# Fitting an antibody to molybdopterin converting factor subunit 1

A tyrosine in a loop was the most distinctive residue of this site on molybdopterin converting factor subunit 1 from Sphingomonas sp. The site also took in hydrophobic strand residues and several charged side chains. The binder was an antibody Fv. All structures and binding outcomes here were computed, and none was measured.

Target sequence: MRLLYFGRLAEVAGSRGGEVAVPDGIATVAALRDWIDREQPELGAALAGSTVRVVIADAYAADDHPLAGVTEIAFIPPVSGG

Starting design: VH: QVQLVQSGAEVKKPGESVKVSCKASGYDFEKYNHHWVRQAPGQGLEWMGWILALYDESQYNEKFKGRVTITADKSTSTAYMELSSLRSEDTAVYYCARGMFSFKYWGQGTTVTVSS VL: DIQMTQSPSSLSASVGDRVTITCKASQNIDDLLAWYQQKPGKAPKLLISSASRLQSGVPSRFSGSGSGTDFTLTISSLQPEDFATYFCQQYLSDSLTFGQGTKVEIK

Binder residues carry H: or L: for the heavy or light chain, and target residues, such as that tyrosine, Tyr60, have no prefix. Numbering is sequential along each chain and follows no antibody scheme. Each trial was made from, and compared with, the best design so far, called the baseline.

## Trial 1

Changing H:Asn33 to His in CDR-H1 left predicted affinity about the same. Both side chains lay against Tyr60 and hydrogen-bonded to it, so the polar ring apparently did the same job as the amide. Asparagine stayed.

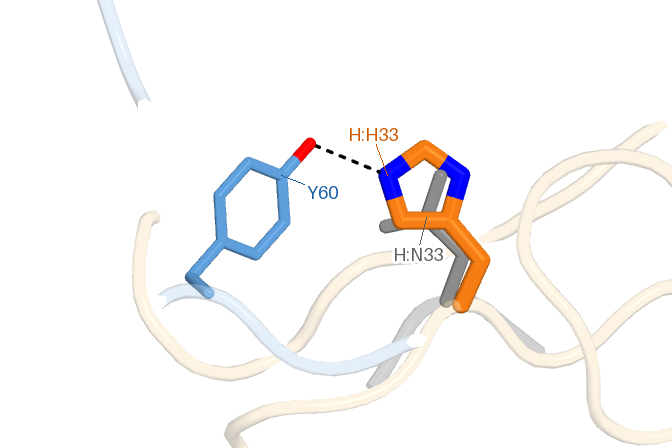
H:Asn33 to His is shown beside Tyr60, with the old side chain gray, the new one orange and the target blue. Here and below, any dashes link polar atoms that lie close in one sampled model; some don't hold up in repeat predictions, and the text doesn't count them.

## Trial 2

With H:Lys31 to Leu in CDR-H1 and L:Leu92 to Val in CDR-L3, the design ranked higher and became the baseline. Leucine kept the backbone-to-backbone hydrogen bond with Tyr60, which needs no particular side chain, and valine rested against Arg16 like its predecessor. These unchanged contacts did not explain the gain, and neither edit could be credited alone.

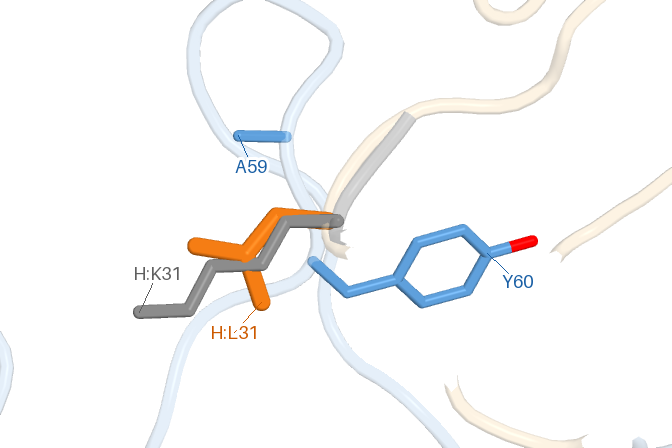
H:Lys31 to Leu is shown with Ala59 and Tyr60.

## Trial 3

The CDR-H2 edit H:Tyr55 to Phe made little difference to the ranking and was not kept. Either ring leaned on Arg53, suggesting that the tyrosine hydroxyl added little here.

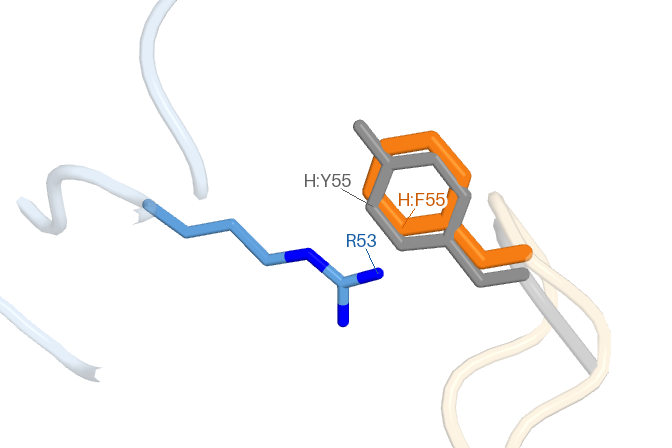
H:Tyr55 to Phe is shown beside Arg53.

## Trial 4

Together, H:Tyr32 to Arg in CDR-H1 and H:Leu54 to Tyr in CDR-H2 were predicted to impair binding. H:Tyr32 had covered Asp58 and Ala59, whereas arginine met only Ala59, despite a charge that could have paired with Asp58. H:Leu54 had grazed Tyr60, but its replacement found no stable partner, and H:Met100 lost contact with Ile76. Poorer packing was a plausible cause, and both edits were dropped.

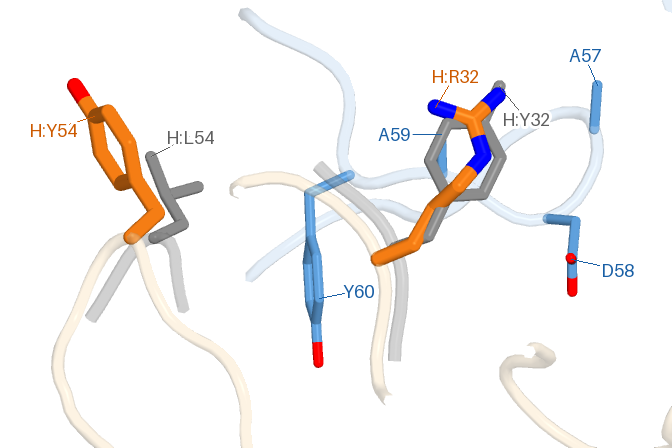
H:Tyr32 to Arg and H:Leu54 to Tyr are shown with Ala57, Asp58, Ala59 and Tyr60.

## Trial 5

Pairing H:Leu31 to Ile with H:Tyr55 to Trp left the modelled interaction about as strong as before. Isoleucine kept the backbone bond to Tyr60 and added contact with Ala59, while the larger tryptophan ring reached Tyr60 as well as Arg53. The extra contact brought no evident benefit, and the baseline stood.

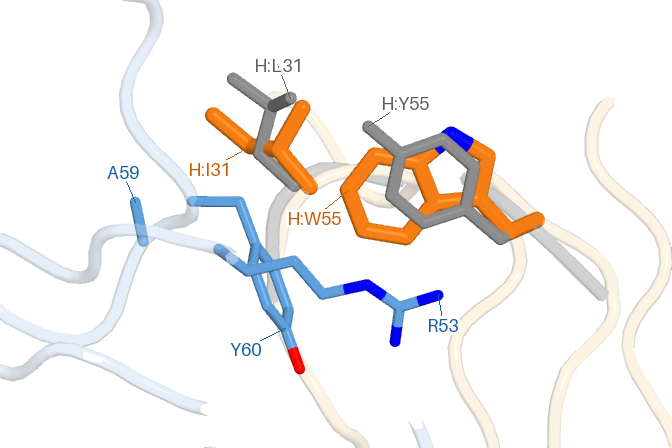
H:Leu31 to Ile and H:Tyr55 to Trp are shown with Arg53, Ala59 and Tyr60.

## Trial 6

After H:Gly99 to Leu in CDR-H3 and L:Ser50 to Val in CDR-L2, the design ranked far lower. In the baseline, glycine had just brushed Asp58 and serine had hydrogen-bonded to Arg2. The variant could not be placed reliably on the target, so its contacts were unknown. Leucine may have crowded the loop, and valine lacks serine's hydroxyl. Neither was kept.

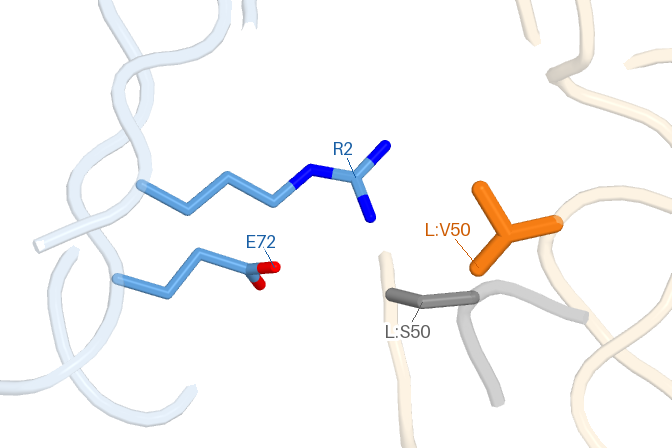
L:Ser50 to Val is shown with Arg2 and Glu72.

## Trial 7

H:Met100 to Gln in CDR-H3 and L:Leu32 to Phe in CDR-L1 strengthened the modelled interaction, and both entered the baseline. Glutamine retained methionine's contacts with Val55, Asp58 and Tyr60 and its backbone hydrogen bond to Asp58. It gave up Ile76 but gained a hydrogen bond to Tyr60.

Phenylalanine still met Leu4 and Phe6 and now extended to Arg16. An amide may have suited the partly polar loop, and a broad ring the hydrophobic strand, but their contributions were not separated.

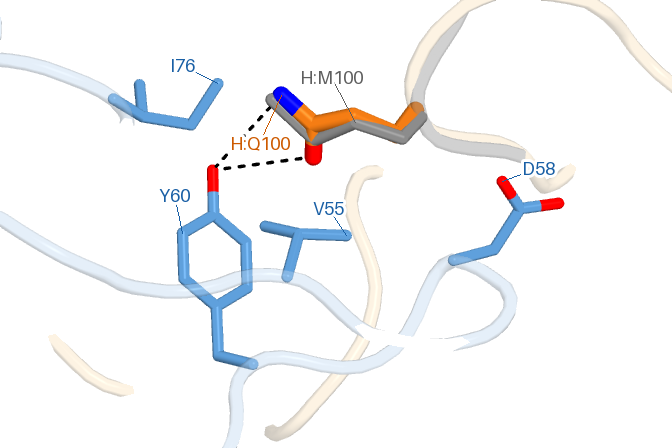
H:Met100 to Gln is shown among Val55, Asp58, Tyr60 and Ile76.

## Trial 8

The variant with H:Leu31 to Phe and, in CDR-L1, L:Asp31 to Trp ranked about level with the baseline and was set aside. The backbone bond from H:31 to Tyr60 survived again. Tryptophan traded the salt bridge with Arg2 for packing against Arg2 and Leu4, while L:Phe32 lost Leu4. The gains and losses may have cancelled.

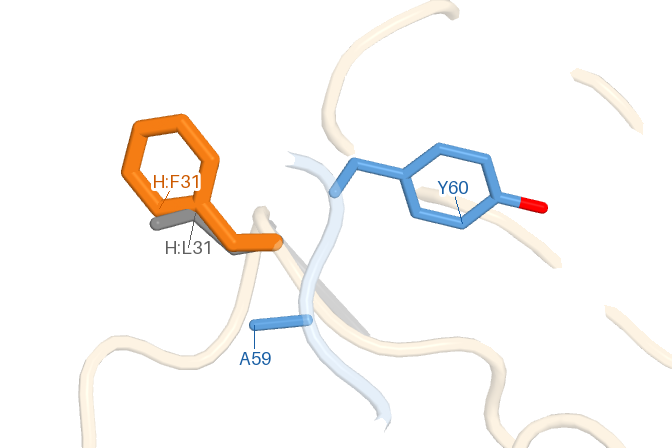
H:Leu31 to Phe is shown with Ala59 and Tyr60.

## Trial 9

When H:Gly99 to Glu was combined with L:Asp30 to Ala in CDR-L1, predicted affinity fell sharply, and both were discarded. The aspartate had lain against Arg16 in a salt bridge, which alanine cannot form. Glutamate brought bulk and negative charge to a position near the acidic Asp58. Either could have hurt, but there was no dependable model of the complex to show how.

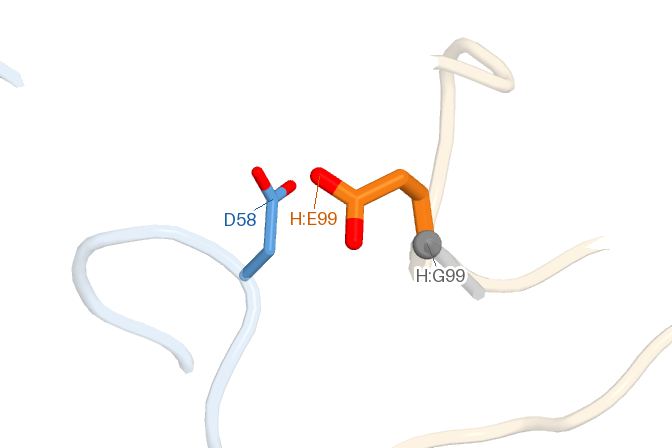
H:Gly99 to Glu is shown beside Asp58.

## Trial 10

L:Asp31 to Lys and L:Ser50 to Thr weakened the modelled interaction. The aspartate's salt bridge with Arg2 disappeared, as did serine's faint contact with Arg2 and Glu72, and neither replacement settled against the target. H:Gln100 also lost its backbone bond to Asp58. Placing a positive charge near Arg2 was a likely cost, though it was not tested alone. The baseline was unchanged.

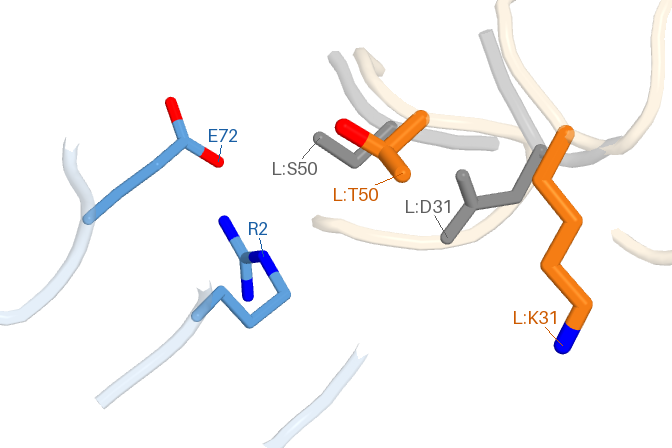
L:Asp31 to Lys and L:Ser50 to Thr are shown with Arg2 and Glu72.

## Trial 11

On its own, L:Tyr91 to Trp in CDR-L3 was predicted to improve binding, and it was carried forward. Tyrosine had only skimmed Phe6, whereas tryptophan sat against both Leu4 and Phe6. A backbone hydrogen bond also appeared between L:Asn28 and Arg16. This gain belonged to a single edit, probably because the larger ring covered the hydrophobic strand more fully.

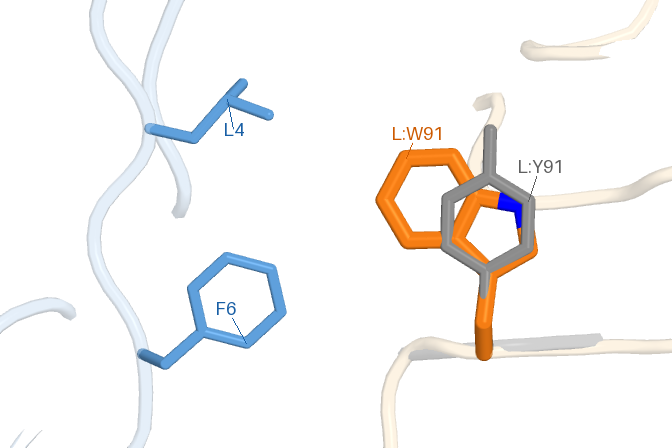
L:Tyr91 to Trp is shown with Leu4 and Phe6.

## Trial 12

With H:Leu54 to Trp and L:Phe32 to Ala, the modelled interaction became much weaker, so the baseline stayed. Tryptophan lost leucine's slight touch on Tyr60 and found nothing lasting in its place. Alanine gave up the ring's contacts with Leu4, Phe6 and Arg16. L:Trp91 also lost Leu4, and L:Asn28 its bond to Arg16, suggesting that the phenylalanine had helped position its neighbours.

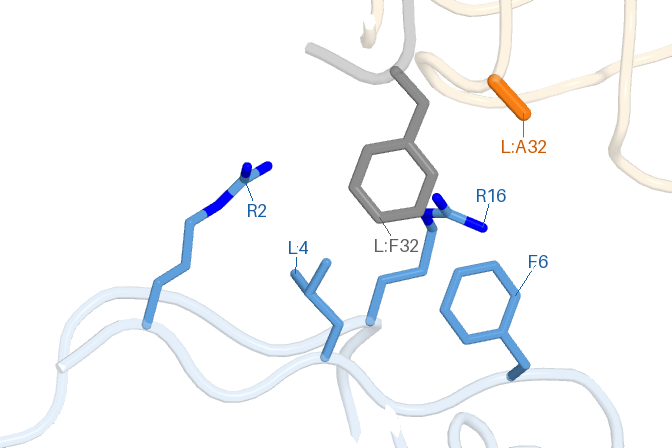
L:Phe32 to Ala is shown with Arg2, Leu4, Phe6 and Arg16.

## Trial 13

A design carrying H:Leu52 to Phe in CDR-H2 and L:Phe32 to Asn ranked far lower and was dropped. Leucine had contacted Tyr60, and L:Phe32 had spanned Leu4, Phe6 and Arg16. The new binding arrangement was too uncertain to read. A small polar amide would probably cover the hydrophobic strand poorly, and a ring at H:52 might have crowded Tyr60.

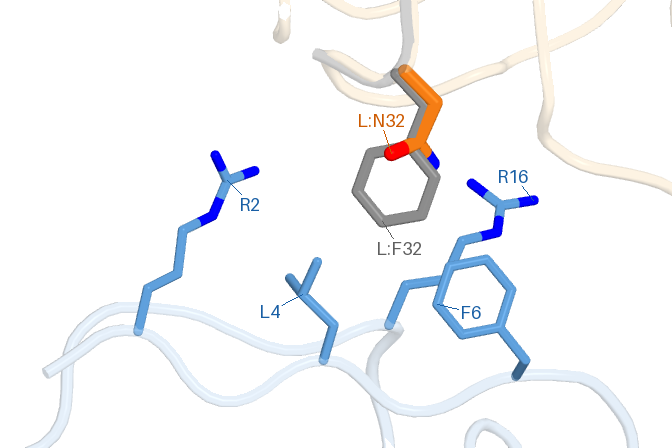
L:Phe32 to Asn is shown with Arg2, Leu4, Phe6 and Arg16, with the variant superimposed on the baseline's pose.

## Trial 14

H:Leu31 to Ile and H:Leu52 to Gly raised predicted affinity and formed the new baseline. Isoleucine added Ala59 while keeping the backbone bond to Tyr60. Glycine gave up direct contact with Tyr60, but nearby residues engaged: H:Tyr55 met Tyr60, H:Glu57 hydrogen-bonded to the backbone of Val79, and H:Gln59 rested against Val79. Meanwhile, H:Gln100 lost its hydrogen bonds to Asp58 and Tyr60.

Removing a side chain may have let CDR-H2 settle closer. The same isoleucine had brought no gain in trial 5, which hinted at a role for glycine, but the other residues differed there, so credit remained uncertain.

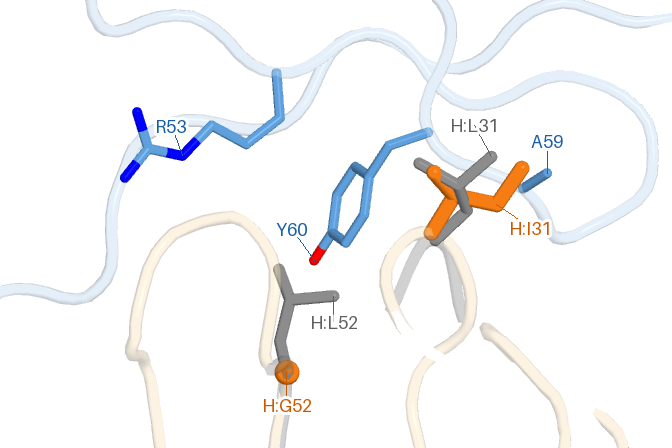
H:Leu31 to Ile and H:Leu52 to Gly are shown with Arg53, Ala59 and Tyr60.

## Trial 15

After H:Tyr32 to Phe and the CDR-H3 edit H:Ser102 to Thr, predicted affinity hardly moved, and neither was adopted. Phenylalanine covered Asp58 and Ala59 as tyrosine had, suggesting that the ring mattered more than its hydroxyl. Threonine, like serine, only grazed Asp58. L:Ser50 gained a hydrogen bond to Arg2 without apparent benefit.

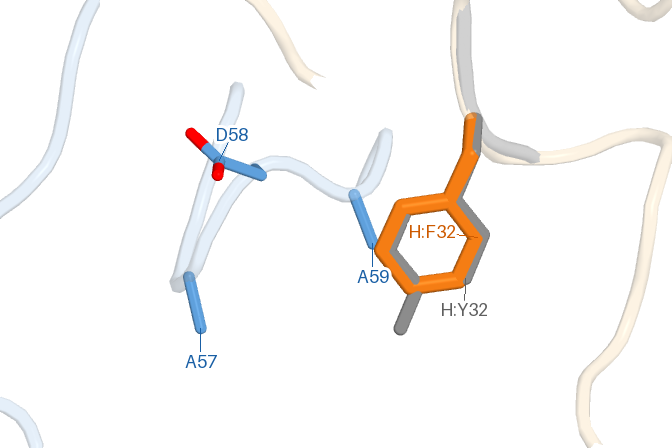
H:Tyr32 to Phe is shown with Ala57, Asp58 and Ala59.

## Trial 16

H:Gly99 to Asn with L:Asp30 to Pro was predicted to impair binding severely, and the baseline held. Asparagine remained at the fringe of Asp58, as glycine had been. Proline stayed against Arg16 but lost the salt bridge, and the backbone bond from L:Asn28 to Arg16 vanished too. The missing charge could have been responsible, as could loop strain from adding a rigid proline or removing a flexible glycine.

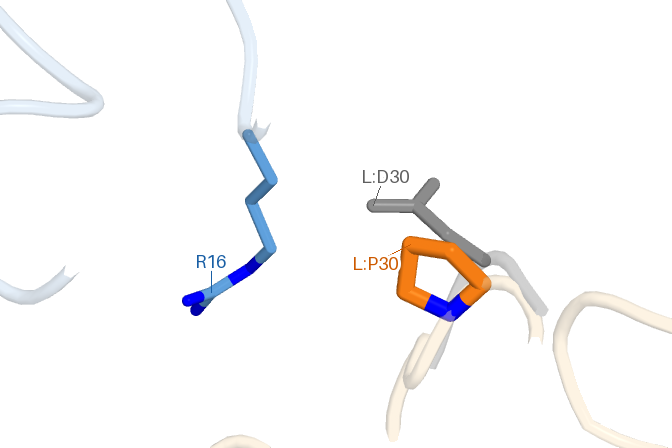
L:Asp30 to Pro is shown beside Arg16.

## Trial 17

Combining H:Tyr32 to Lys with L:Asp30 to Glu made predicted affinity fall steeply, and neither edit was kept. Lysine held Ala59 but lost Asp58, as arginine had in trial 4. Glutamate preserved both the packing and the salt bridge with Arg16, and H:Gln100 regained its backbone bond to Asp58. Losing the ring may have mattered, but the contacts did not explain so large a fall.

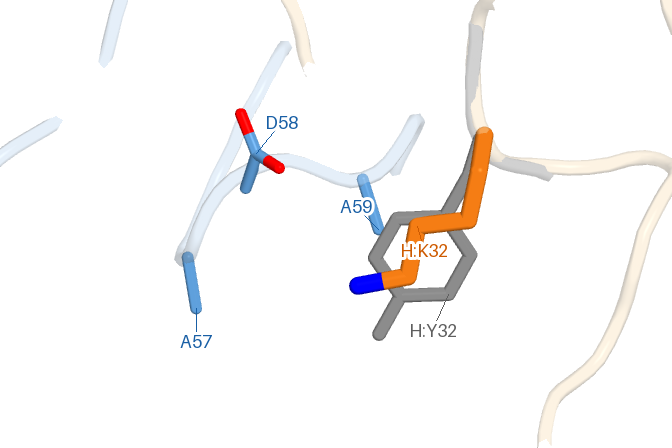
H:Tyr32 to Lys is shown with Ala57, Asp58 and Ala59.

## The final design

The best design came from trial 14. It ranked far higher than the start, and its interface was predicted with confidence. Its net edits were H:Lys31 to Ile, H:Leu52 to Gly, H:Met100 to Gln, L:Leu32 to Phe, L:Tyr91 to Trp and L:Leu92 to Val.

Final design: VH: QVQLVQSGAEVKKPGESVKVSCKASGYDFEIYNHHWVRQAPGQGLEWMGWIGALYDESQYNEKFKGRVTITADKSTSTAYMELSSLRSEDTAVYYCARGQFSFKYWGQGTTVTVSS VL: DIQMTQSPSSLSASVGDRVTITCKASQNIDDFLAWYQQKPGKAPKLLISSASRLQSGVPSRFSGSGSGTDFTLTISSLQPEDFATYFCQQWVSDSLTFGQGTKVEIK

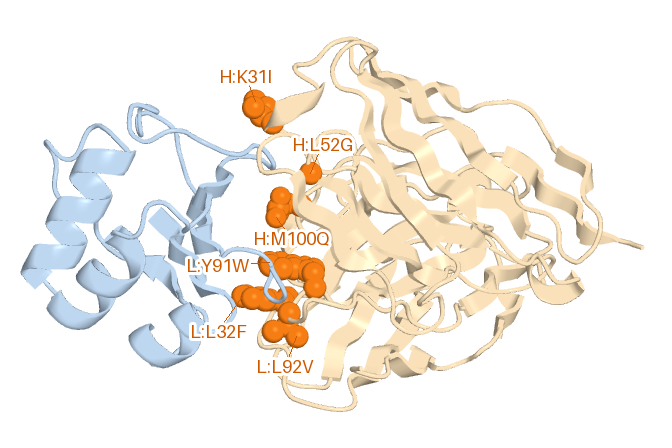
The whole final complex is shown with the target pale blue, the binder pale orange and the side chains that differ from the start as orange spheres.

## What this target wanted from a binder

On the hydrophobic strands, the predictions favored large aromatic side chains, with L:Phe32 and L:Trp91 covering Leu4 and Phe6. H:Phe101 lay against Phe6, Ala74 and Ile76, though it was never varied.

Along the Tyr60 loop, they favored an aromatic ring at H:32 and a hydrogen-bonding side chain, asparagine or histidine, at H:33. H:31 bonded through its backbone and tolerated several side chains. Glutamine at H:100 and glycine at H:52 each belonged to a higher-ranking pair of edits, and H:55 accepted every aromatic tried against Arg53.

The best modelled interface also met the target's charges with opposite ones: L:Asp30 with Arg16, L:Asp31 with Arg2, and the unvaried H:Glu57 and L:Arg53 with target Arg53 and Glu72, respectively. Tryptophan at L:31 appeared to be a tolerable substitute.

The predictions disfavored designs that replaced H:Gly99 or L:Asp30, put a positive charge at H:32 or L:31, enlarged H:52 or H:54 to an aromatic, or made L:32 small or polar. Each of those edits came with another, so they marked risks to avoid without being isolated as causes.